Substitutions in a minibinder against Nocardia EmbR

The target is the probable regulatory protein EmbR from Nocardia, or possibly one domain of it.

Target sequence: MNTDPETDARRGTIRHHRPPIPLRRPHRPTVDPVGAESDSIAALRLSDGRVLLVPACGLRIGRTRDNDLVLDDPRVSRTHARLVLRGTGVVVHDLRSVNGVYVNGAQITGHVTLSHGDVLNIGITTLRFERIPSR

Starting binder: QHYSPQVQALIALHRMRSDEAALRRVLSALEREGGKFSPENRRRIARIRRRLDEEGLSPRELADAHMKLVSLPWLARDRRLAERIVLRVAAQ

Co-folded model of the target and the binder:
Amino acid sequence: MNTDPETDARRGTIRHHRPPIPLRRPHRPTVDPVGAESDSIAALRLSDGRVLLVPACGLRIGRTRDNDLVLDDPRVSRTHARLVLRGTGVVVHDLRSVNGVYVNGAQITGHVTLSHGDVLNIGITTLRFERIPSR
Amino acid sequence: QHYSPQVQALIALHRMRSDEAALRRVLSALEREGGKFSPENRRRIARIRRRLDEEGLSPRELADAHMKLVSLPWLARDRRLAERIVLRVAAQ
């Protein structure tokens, strides 16, 4: 019987002190999940046309339900890959998957920075990385 | 120009990222229609409200939370409802 939640609502503990709510100049540096000061939205397009945002906290891809994008595919590792924002770029990491992460047909080693239009393959799933103009 | 409703909603939210009043109207509209969302998605909406009340989310953080909600539907019906709400508020 497997019913247990492993939910942890904390998204990273900031030590003991939390910055106060700023009065005038907010200085809780917050990176926009679609890229800091960007006029575009970073997203993955699935083959059915849906679009999945790449958020600031990252986007984890894998077979199990604790991932942000769940791929029901026996060729996909439980925790297979992760996309993260790095400055204005988006980096995909292979999380030591059994069958690898492919970008434009080439298996990546460790990680790579994505460009608009790059095609990711994970198992039998094809994803297209897009920067969607927001203006 | 030929963007899906999901993409249109994401663009609208991104454009609102400095407009706290509009983002708060989106949240209020989602809450008013909470009974139409699955329990899981109602909890996600409630979590956004709780973060706003307890942590004081900046407008950009609030926009991010809405965009994540619109991005991660696990029922197509719920996703379409959230998209419609966002687009309705954006048109005001």

All structures and binding effects here come from computed models of the complex, not from measurements.

1. Mutant H14F+M67I is compared with the incumbent, the best design so far, which at this point is the starting binder. The binder's His14 touches target Ile41 and Ser134 and hydrogen-bonds to the latter, while its Met67 rests against target Leu53. Does the pair reduce the predicted hold on the target? Yes, greatly, and no reliable binding arrangement emerges. Phenylalanine lacks histidine's hydrogen-bonding nitrogens and isoleucine is less pliable than methionine, so either could be responsible.

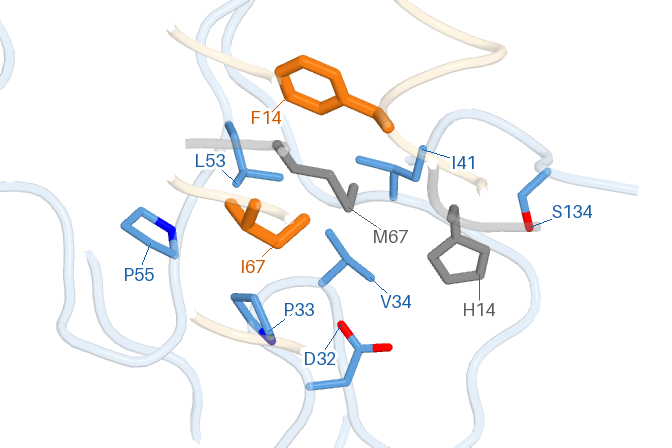
H14F+M67I on the incumbent's pose near target Ile41, Leu53 and Ser134, with old side chains gray, new ones orange and target residues blue. Throughout, dashed lines are the polar contacts of just the one model drawn; some don't hold up in repeat predictions, and the text doesn't count them.

2. Q6F+R79E changes the binder's Gln6, which touches target Val51 and hydrogen-bonds to its backbone, and Arg79, which has no lasting target contact. Is this mutant predicted to be deleterious to binding? Yes, severely; the model cannot place it with confidence. Phenylalanine cannot supply glutamine's hydrogen bond, a plausible cause, though the charge reversal at position 79 may also matter.

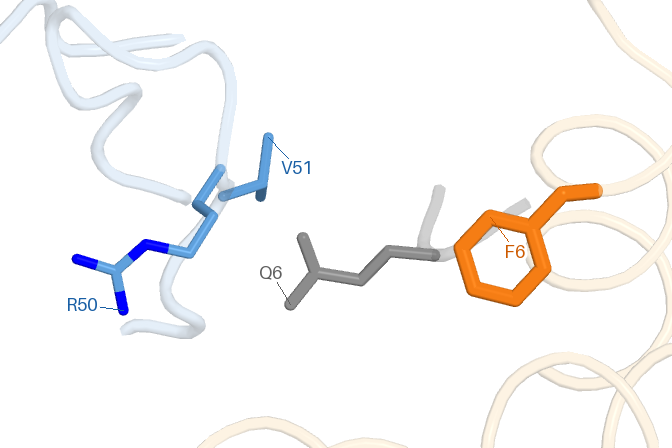
Q6F on the incumbent's pose, beside target Arg50 and Val51.

3. E61Q removes a negative charge from the binder's fourth helix, where Glu61 makes no consistent contact with the target. Does it weaken or strengthen the predicted grip? It weakens it. The binder adopts a different pose, yet Gln61 stays clear of the target too, so the contacts do not explain the loss.

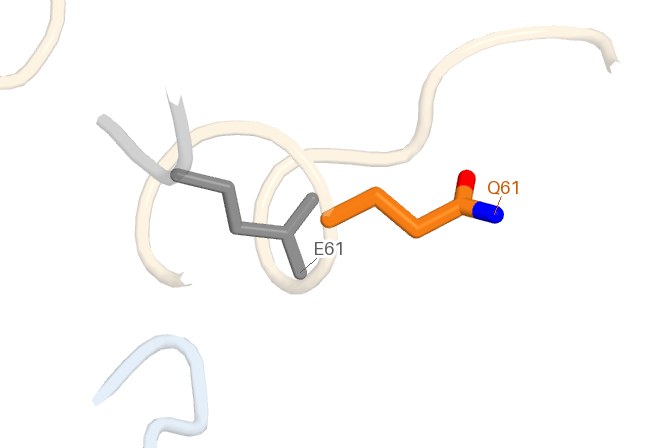
E61Q with the old binder laid onto the new pose, and no target residue near enough to draw.

4. In D53E+L72Y, the binder loses Asp53, which is away from the interface in helix 3, and Leu72, a loop residue that grazes target Leu52 and Asp68. Is binding estimated to be strengthened, weakened or preserved? Strengthened, by this estimate, and the mutant becomes the incumbent. The pose shifts, Tyr72 settles against target Leu69, and binder Arg15 loses its side-on contact with target Arg135. Glu53 makes no steady contact. The larger ring may reach a hydrophobic surface better than leucine does, but this pair alone cannot assign the credit.

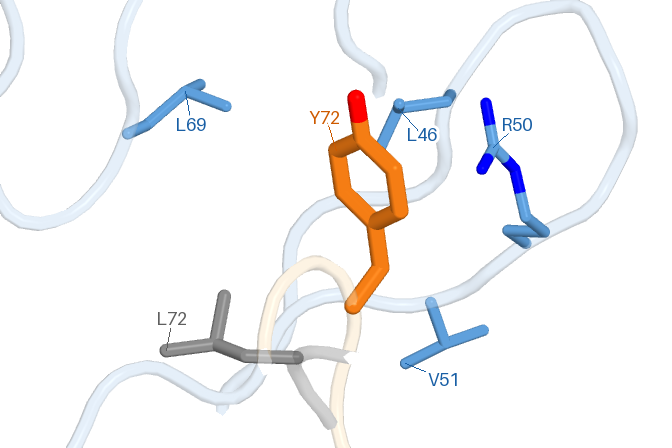
L72Y with the old binder laid onto the new pose, near target Leu46, Arg50, Val51 and Leu69.

5. Q6M replaces the binder's glutamine that lies against target Val51 and hydrogen-bonds to its backbone. Should this mutant be a priority for making? No; predicted binding falls steeply, with no dependable pose. Methionine is similar in length but has no amide. Together with the phenylalanine result, this suggests that position 6 needs a polar partner for the target strand's backbone, and that hydrophobic contact is not enough.

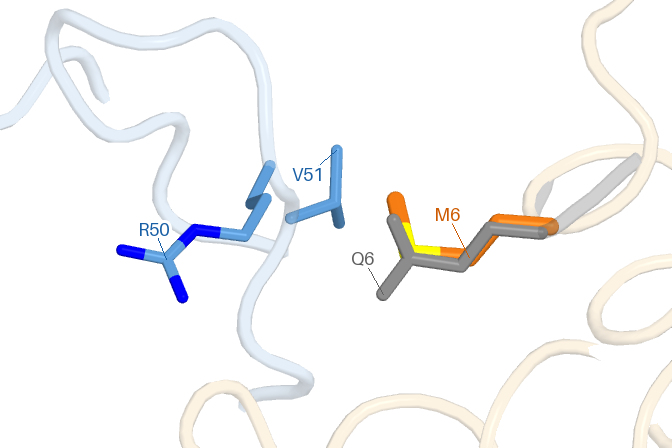
Q6M on the incumbent's pose, next to target Arg50 and Val51.

6. V7I+Y72F adds a carbon to the binder's Val7, which touches target Ile132, and removes the hydroxyl from its Tyr72, which touches target Leu69. Relative to the incumbent, would this be expected to raise or lower binding? Lower it, most likely. In a shifted pose, Ile7 still meets Ile132, Phe72 moves to target Leu52, and binder Asp64 gains contact with target Pro55. Either the added bulk or the missing hydroxyl could have unsettled the fit.

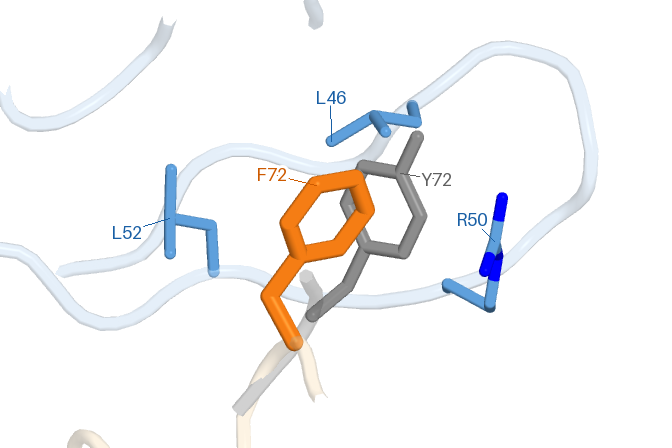
Y72F with the old binder laid onto the new pose, near target Leu46, Arg50 and Leu52.

7. K68W+W74Y alters the binder's Lys68, which lies against target Pro55, and Trp74, which lies against target Leu52. Does the modelled hold on the target diminish? Yes, by a wide margin, and the complex becomes uncertain. A rigid indole may not fit where flexible lysine does, or tyrosine may cover Leu52 less well than tryptophan; the two effects are not separated.

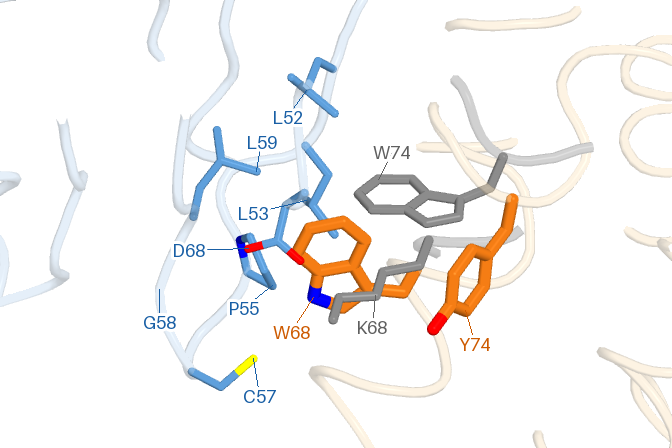
K68W+W74Y on the incumbent's pose, among target residues including Leu52, Leu53, Pro55 and Asp68.

8. Y72S exchanges the binder's ring beside target Leu69 for a short side chain that also carries a hydroxyl. Is it deleterious to predicted binding? Yes, it is. Ser72 has no steady hold on the target, and although the pose shifts and binder Arg15 regains contact with target Arg135, that does not compensate. A hydroxyl without the ring's reach and surface seems insufficient.

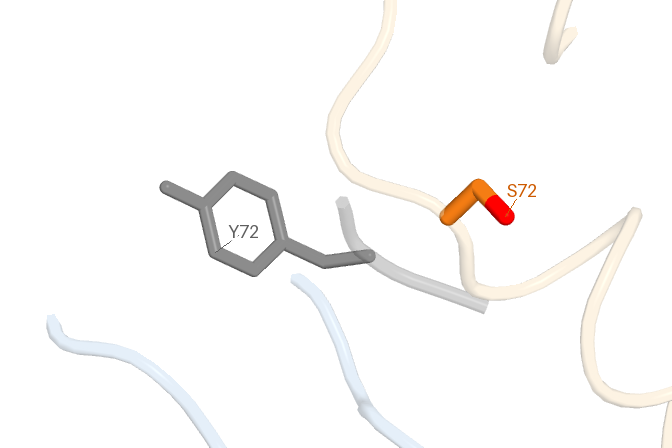
Y72S with the old binder laid onto the new pose, and no target residue within drawing range.

9. Y72M puts a flexible, hydrophobic chain where the binder's tyrosine meets target Leu69. Is the grip expected to weaken or strengthen? It weakens sharply in the prediction, which finds no convincing placement for the binder. Since the original leucine also belongs to a poorer design, hydrophobicity alone is probably not what this position needs; tyrosine's flat, rigid shape may count.

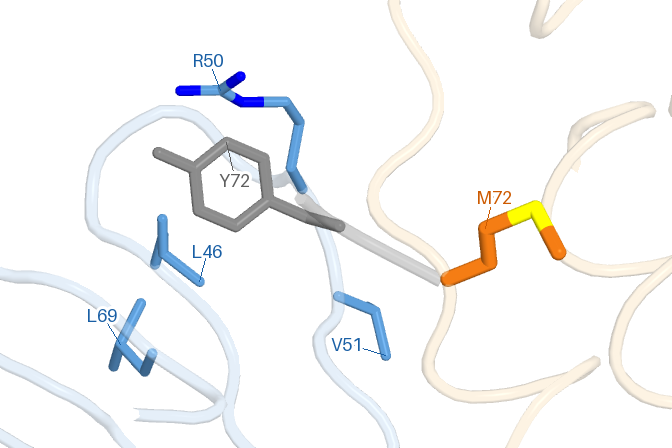
Y72M on the incumbent's pose, near target Leu46, Arg50, Val51 and Leu69.

10. R17H+P73L changes two binder residues with only glancing contacts, Arg17 at target Ser38 and Pro73 at target Leu52. What is the best estimate: stronger, weaker or preserved binding? Much weaker, by this estimate, with no trustworthy pose. Such light contacts hardly explain the loss. Proline may shape the loop carrying binder Tyr72 and Trp74, or arginine's charge may suit the acidic target loop around Ser38.

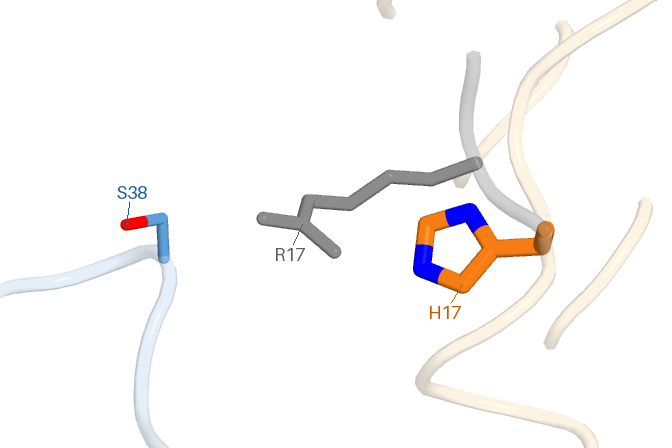
R17H on the incumbent's pose, beside target Ser38.

11. M67L+S71T makes two conservative substitutions in the binder's fourth helix. Met67 touches target Ile41 and Leu53, and Ser71 touches Leu53 and hydrogen-bonds to its backbone. Does this mutant deserve priority? No; computed binding drops heavily and the pose is left in doubt. Both substitutions introduce a branch, which a closely fitted site might not accommodate, though neither can be blamed individually.

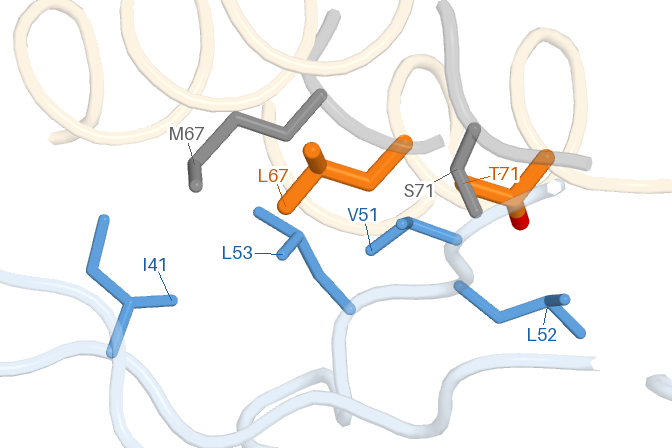
M67L+S71T with target Ile41, Val51, Leu52 and Leu53.

12. Y3F takes the hydroxyl from the binder's Tyr3, which rests against target Ile132 near the start of the binder chain. Would binding be expected to rise or fall from the incumbent's level? It would most likely fall. Phe3 only brushes target Pro133, and the pose shifts. Binder Arg17 gains a salt bridge with target Glu37, but binder Arg79 comes close to the like-charged target Arg50. The lost Ile132 contact and that repulsion may outweigh the new bridge.

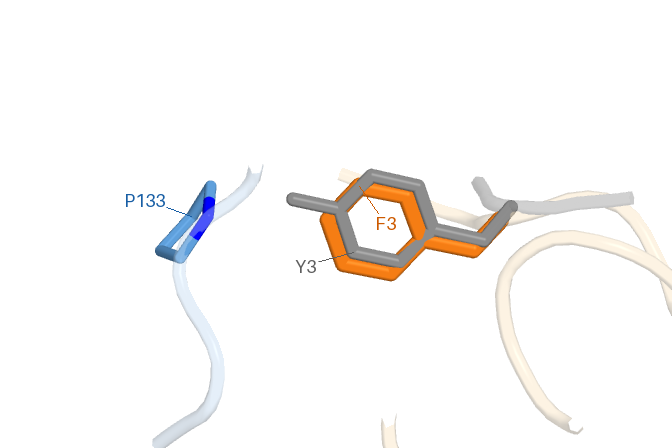
Y3F with the old binder laid onto the new pose, beside target Pro133.

13. S71A removes the hydroxyl from the binder's serine that touches target Leu53 and hydrogen-bonds to its backbone. Does it reduce the predicted hold? Yes, drastically; no well-defined complex remains. Alanine suits a helix and adds no bulk, so the missing hydrogen bond is the likely cause. Threonine keeps a hydroxyl, so its earlier poor showing would have to reflect its extra methyl or the accompanying M67L.

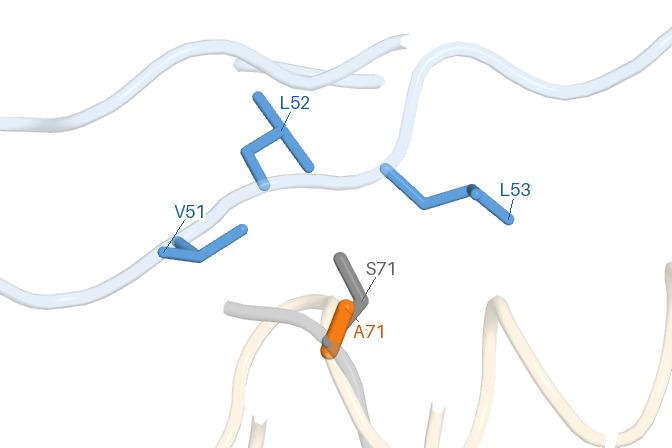
S71A on the incumbent's pose, beside target Val51, Leu52 and Leu53.

14. H14S+R17Q replaces the binder's His14, which touches target Ile41 and hydrogen-bonds to target Ser134, and Arg17, which skims target Ser38. Is the pair expected to be deleterious? Yes, predicted binding declines. In the shifted pose, Ser14 keeps Ile41 but loses Ser134, and Gln17 has no regular partner. Serine is probably too short to span both target residues, although losing arginine's charge could contribute.

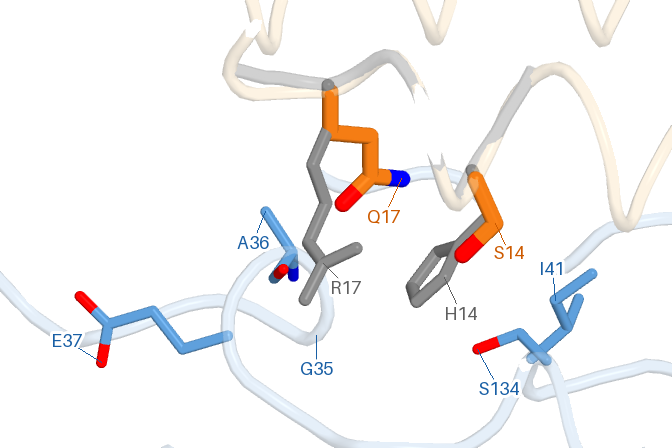
H14S+R17Q with the old binder laid onto the new pose, near target Glu37, Ile41 and Ser134.

15. Y72R places a long, positively charged side chain at the binder's contact with target Leu69. Does it weaken or strengthen the computed grip? It weakens it greatly, and the binder cannot be reliably positioned. The charge plausibly suits neither the target's leucines nor its nearby Arg50, and arginine, like methionine and serine, lacks the aromatic ring.

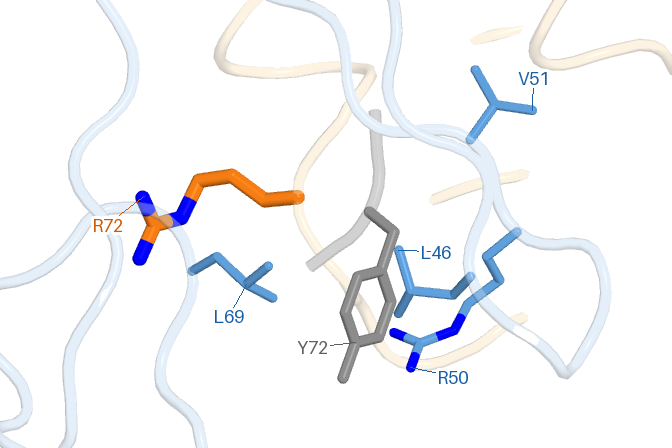
Y72R with target Leu46, Arg50, Val51 and Leu69.

16. L10K+D64V changes the binder's Leu10, in light contact with target Ile41 and Val51, and Asp64, in light contact with target Leu53 and Ala56. Does the estimate show binding strengthened, weakened or preserved? Weakened, and by a lot, with no credible pose. Lysine would bring a charge to a hydrophobic patch, while valine removes a polar group and is less favorable in a helix. Either might account for the result.

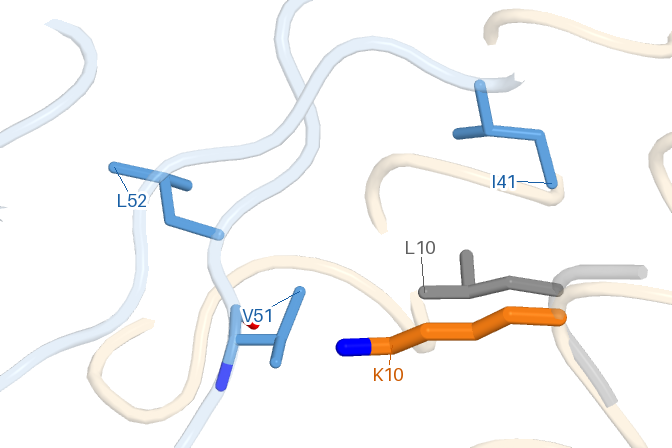
L10K on the incumbent's pose, near target Ile41, Val51 and Leu52.

17. I11R replaces the binder's Ile11, which sits in helix 1 against target Ile132 and Ser134. Should this mutant be prioritized? Yes; predicted binding rises, and it becomes the incumbent, keeping D53E+L72Y. As the pose shifts, Arg11 retains both contacts, adds target Ile41 and hydrogen-bonds to the backbone of target Pro133. Its long carbon chain apparently takes over isoleucine's hydrophobic role, while its tip offers a hydrogen bond that isoleucine cannot.

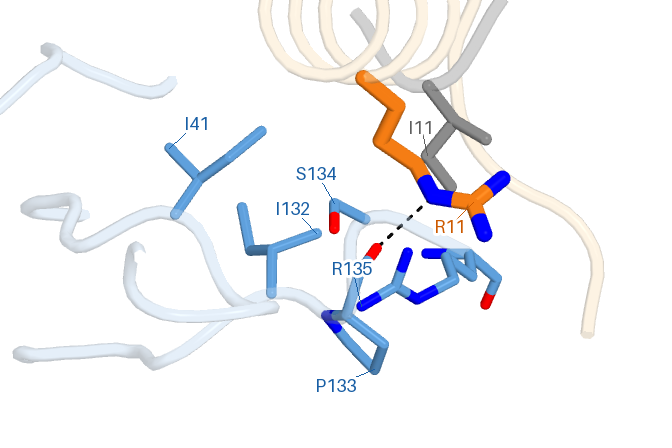
I11R with target Ile41, Ile132, Pro133, Ser134 and Arg135.

18. E40I+R44Y replaces two charged residues in the binder's third helix, Glu40 and Arg44, neither in steady contact with the target. Relative to the incumbent, is binding expected to go up or down? Up, most likely, and both substitutions are kept. Neither new residue engages the target consistently, but the pose shifts and binder Asp64 comes to rest against target Leu53 and Pro55. The effect appears indirect, and the contacts reveal neither its cause nor which substitution matters.

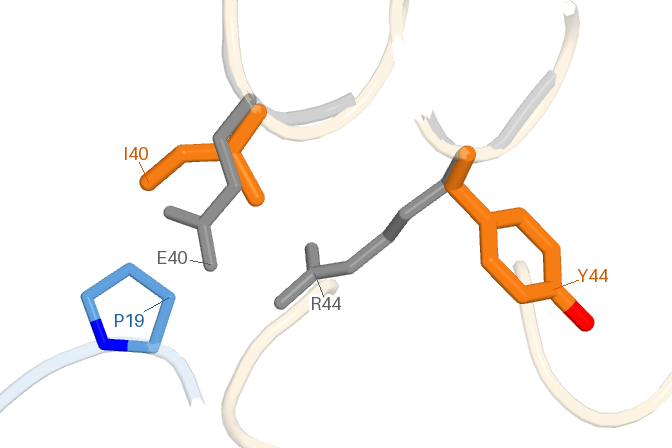
E40I+R44Y with the old binder laid onto the new pose, and target Pro19 drawn.

The best design overall carries I11R+E40I+R44Y+D53E+L72Y. It is predicted to bind far better than the starting binder, with a confidently modelled interface.

Final binder: QHYSPQVQALRALHRMRSDEAALRRVLSALEREGGKFSPINRRYIARIRRRLEEEGLSPRELADAHMKLVSYPWLARDRRLAERIVLRVAAQ

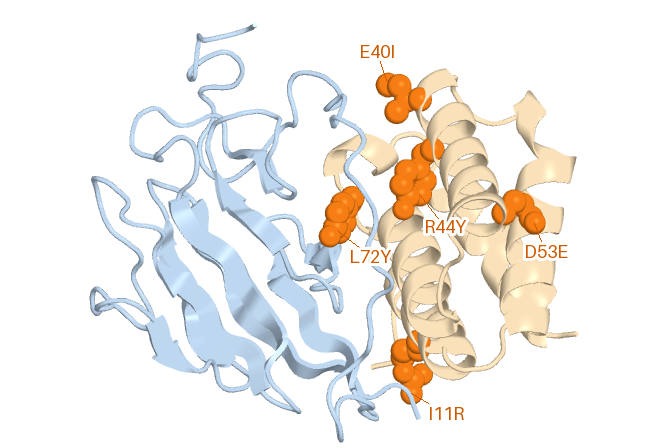
The whole final complex, with the target pale blue, the binder pale orange and the side chains that differ from the start as orange spheres.

The predictions favor a binder that hydrogen-bonds to the target's exposed backbone while covering the hydrophobic side chains beside it. In the final model, binder Gln6 and Ser71 bond to the backbone of target Val51 and Leu53. Single substitutions support an amide at position 6 and a small, hydroxyl-bearing residue at 71. At the target's C-terminal end, the binder's Val7 touches Ile132, its Arg11 bonds to the backbone of Pro133 and Arg135, and its His14 and Arg15 bond to Ser134. Position 11 does better with a long hydrogen-bond donor than with isoleucine. Binder Arg17 forms salt bridges with target Glu37 and Asp39, so a positive charge looks suitable there.

From helix 4 and the following loop, binder Met67 covers target Ile41 and Leu53, while binder Arg60, Asp64 and Lys68 meet target Pro55 and Ala56. Tyrosine is the preferred residue at binder position 72, where it ends up against target Leu52 and Leu53, and binder Trp74 reaches target Pro20.

The predictions argue against nonpolar replacements for binder Gln6 or Ser71, against serine, methionine or arginine at 72, and against Y3F or E61Q. Branched residues at 67 and changes at 10, 14, 17, 64, 68, 73 and 74 also call for caution, though these were tested only in pairs. Binder Arg79 remains close to target Arg50, a like-charge pairing that is probably best avoided but whose removal was never tested alone.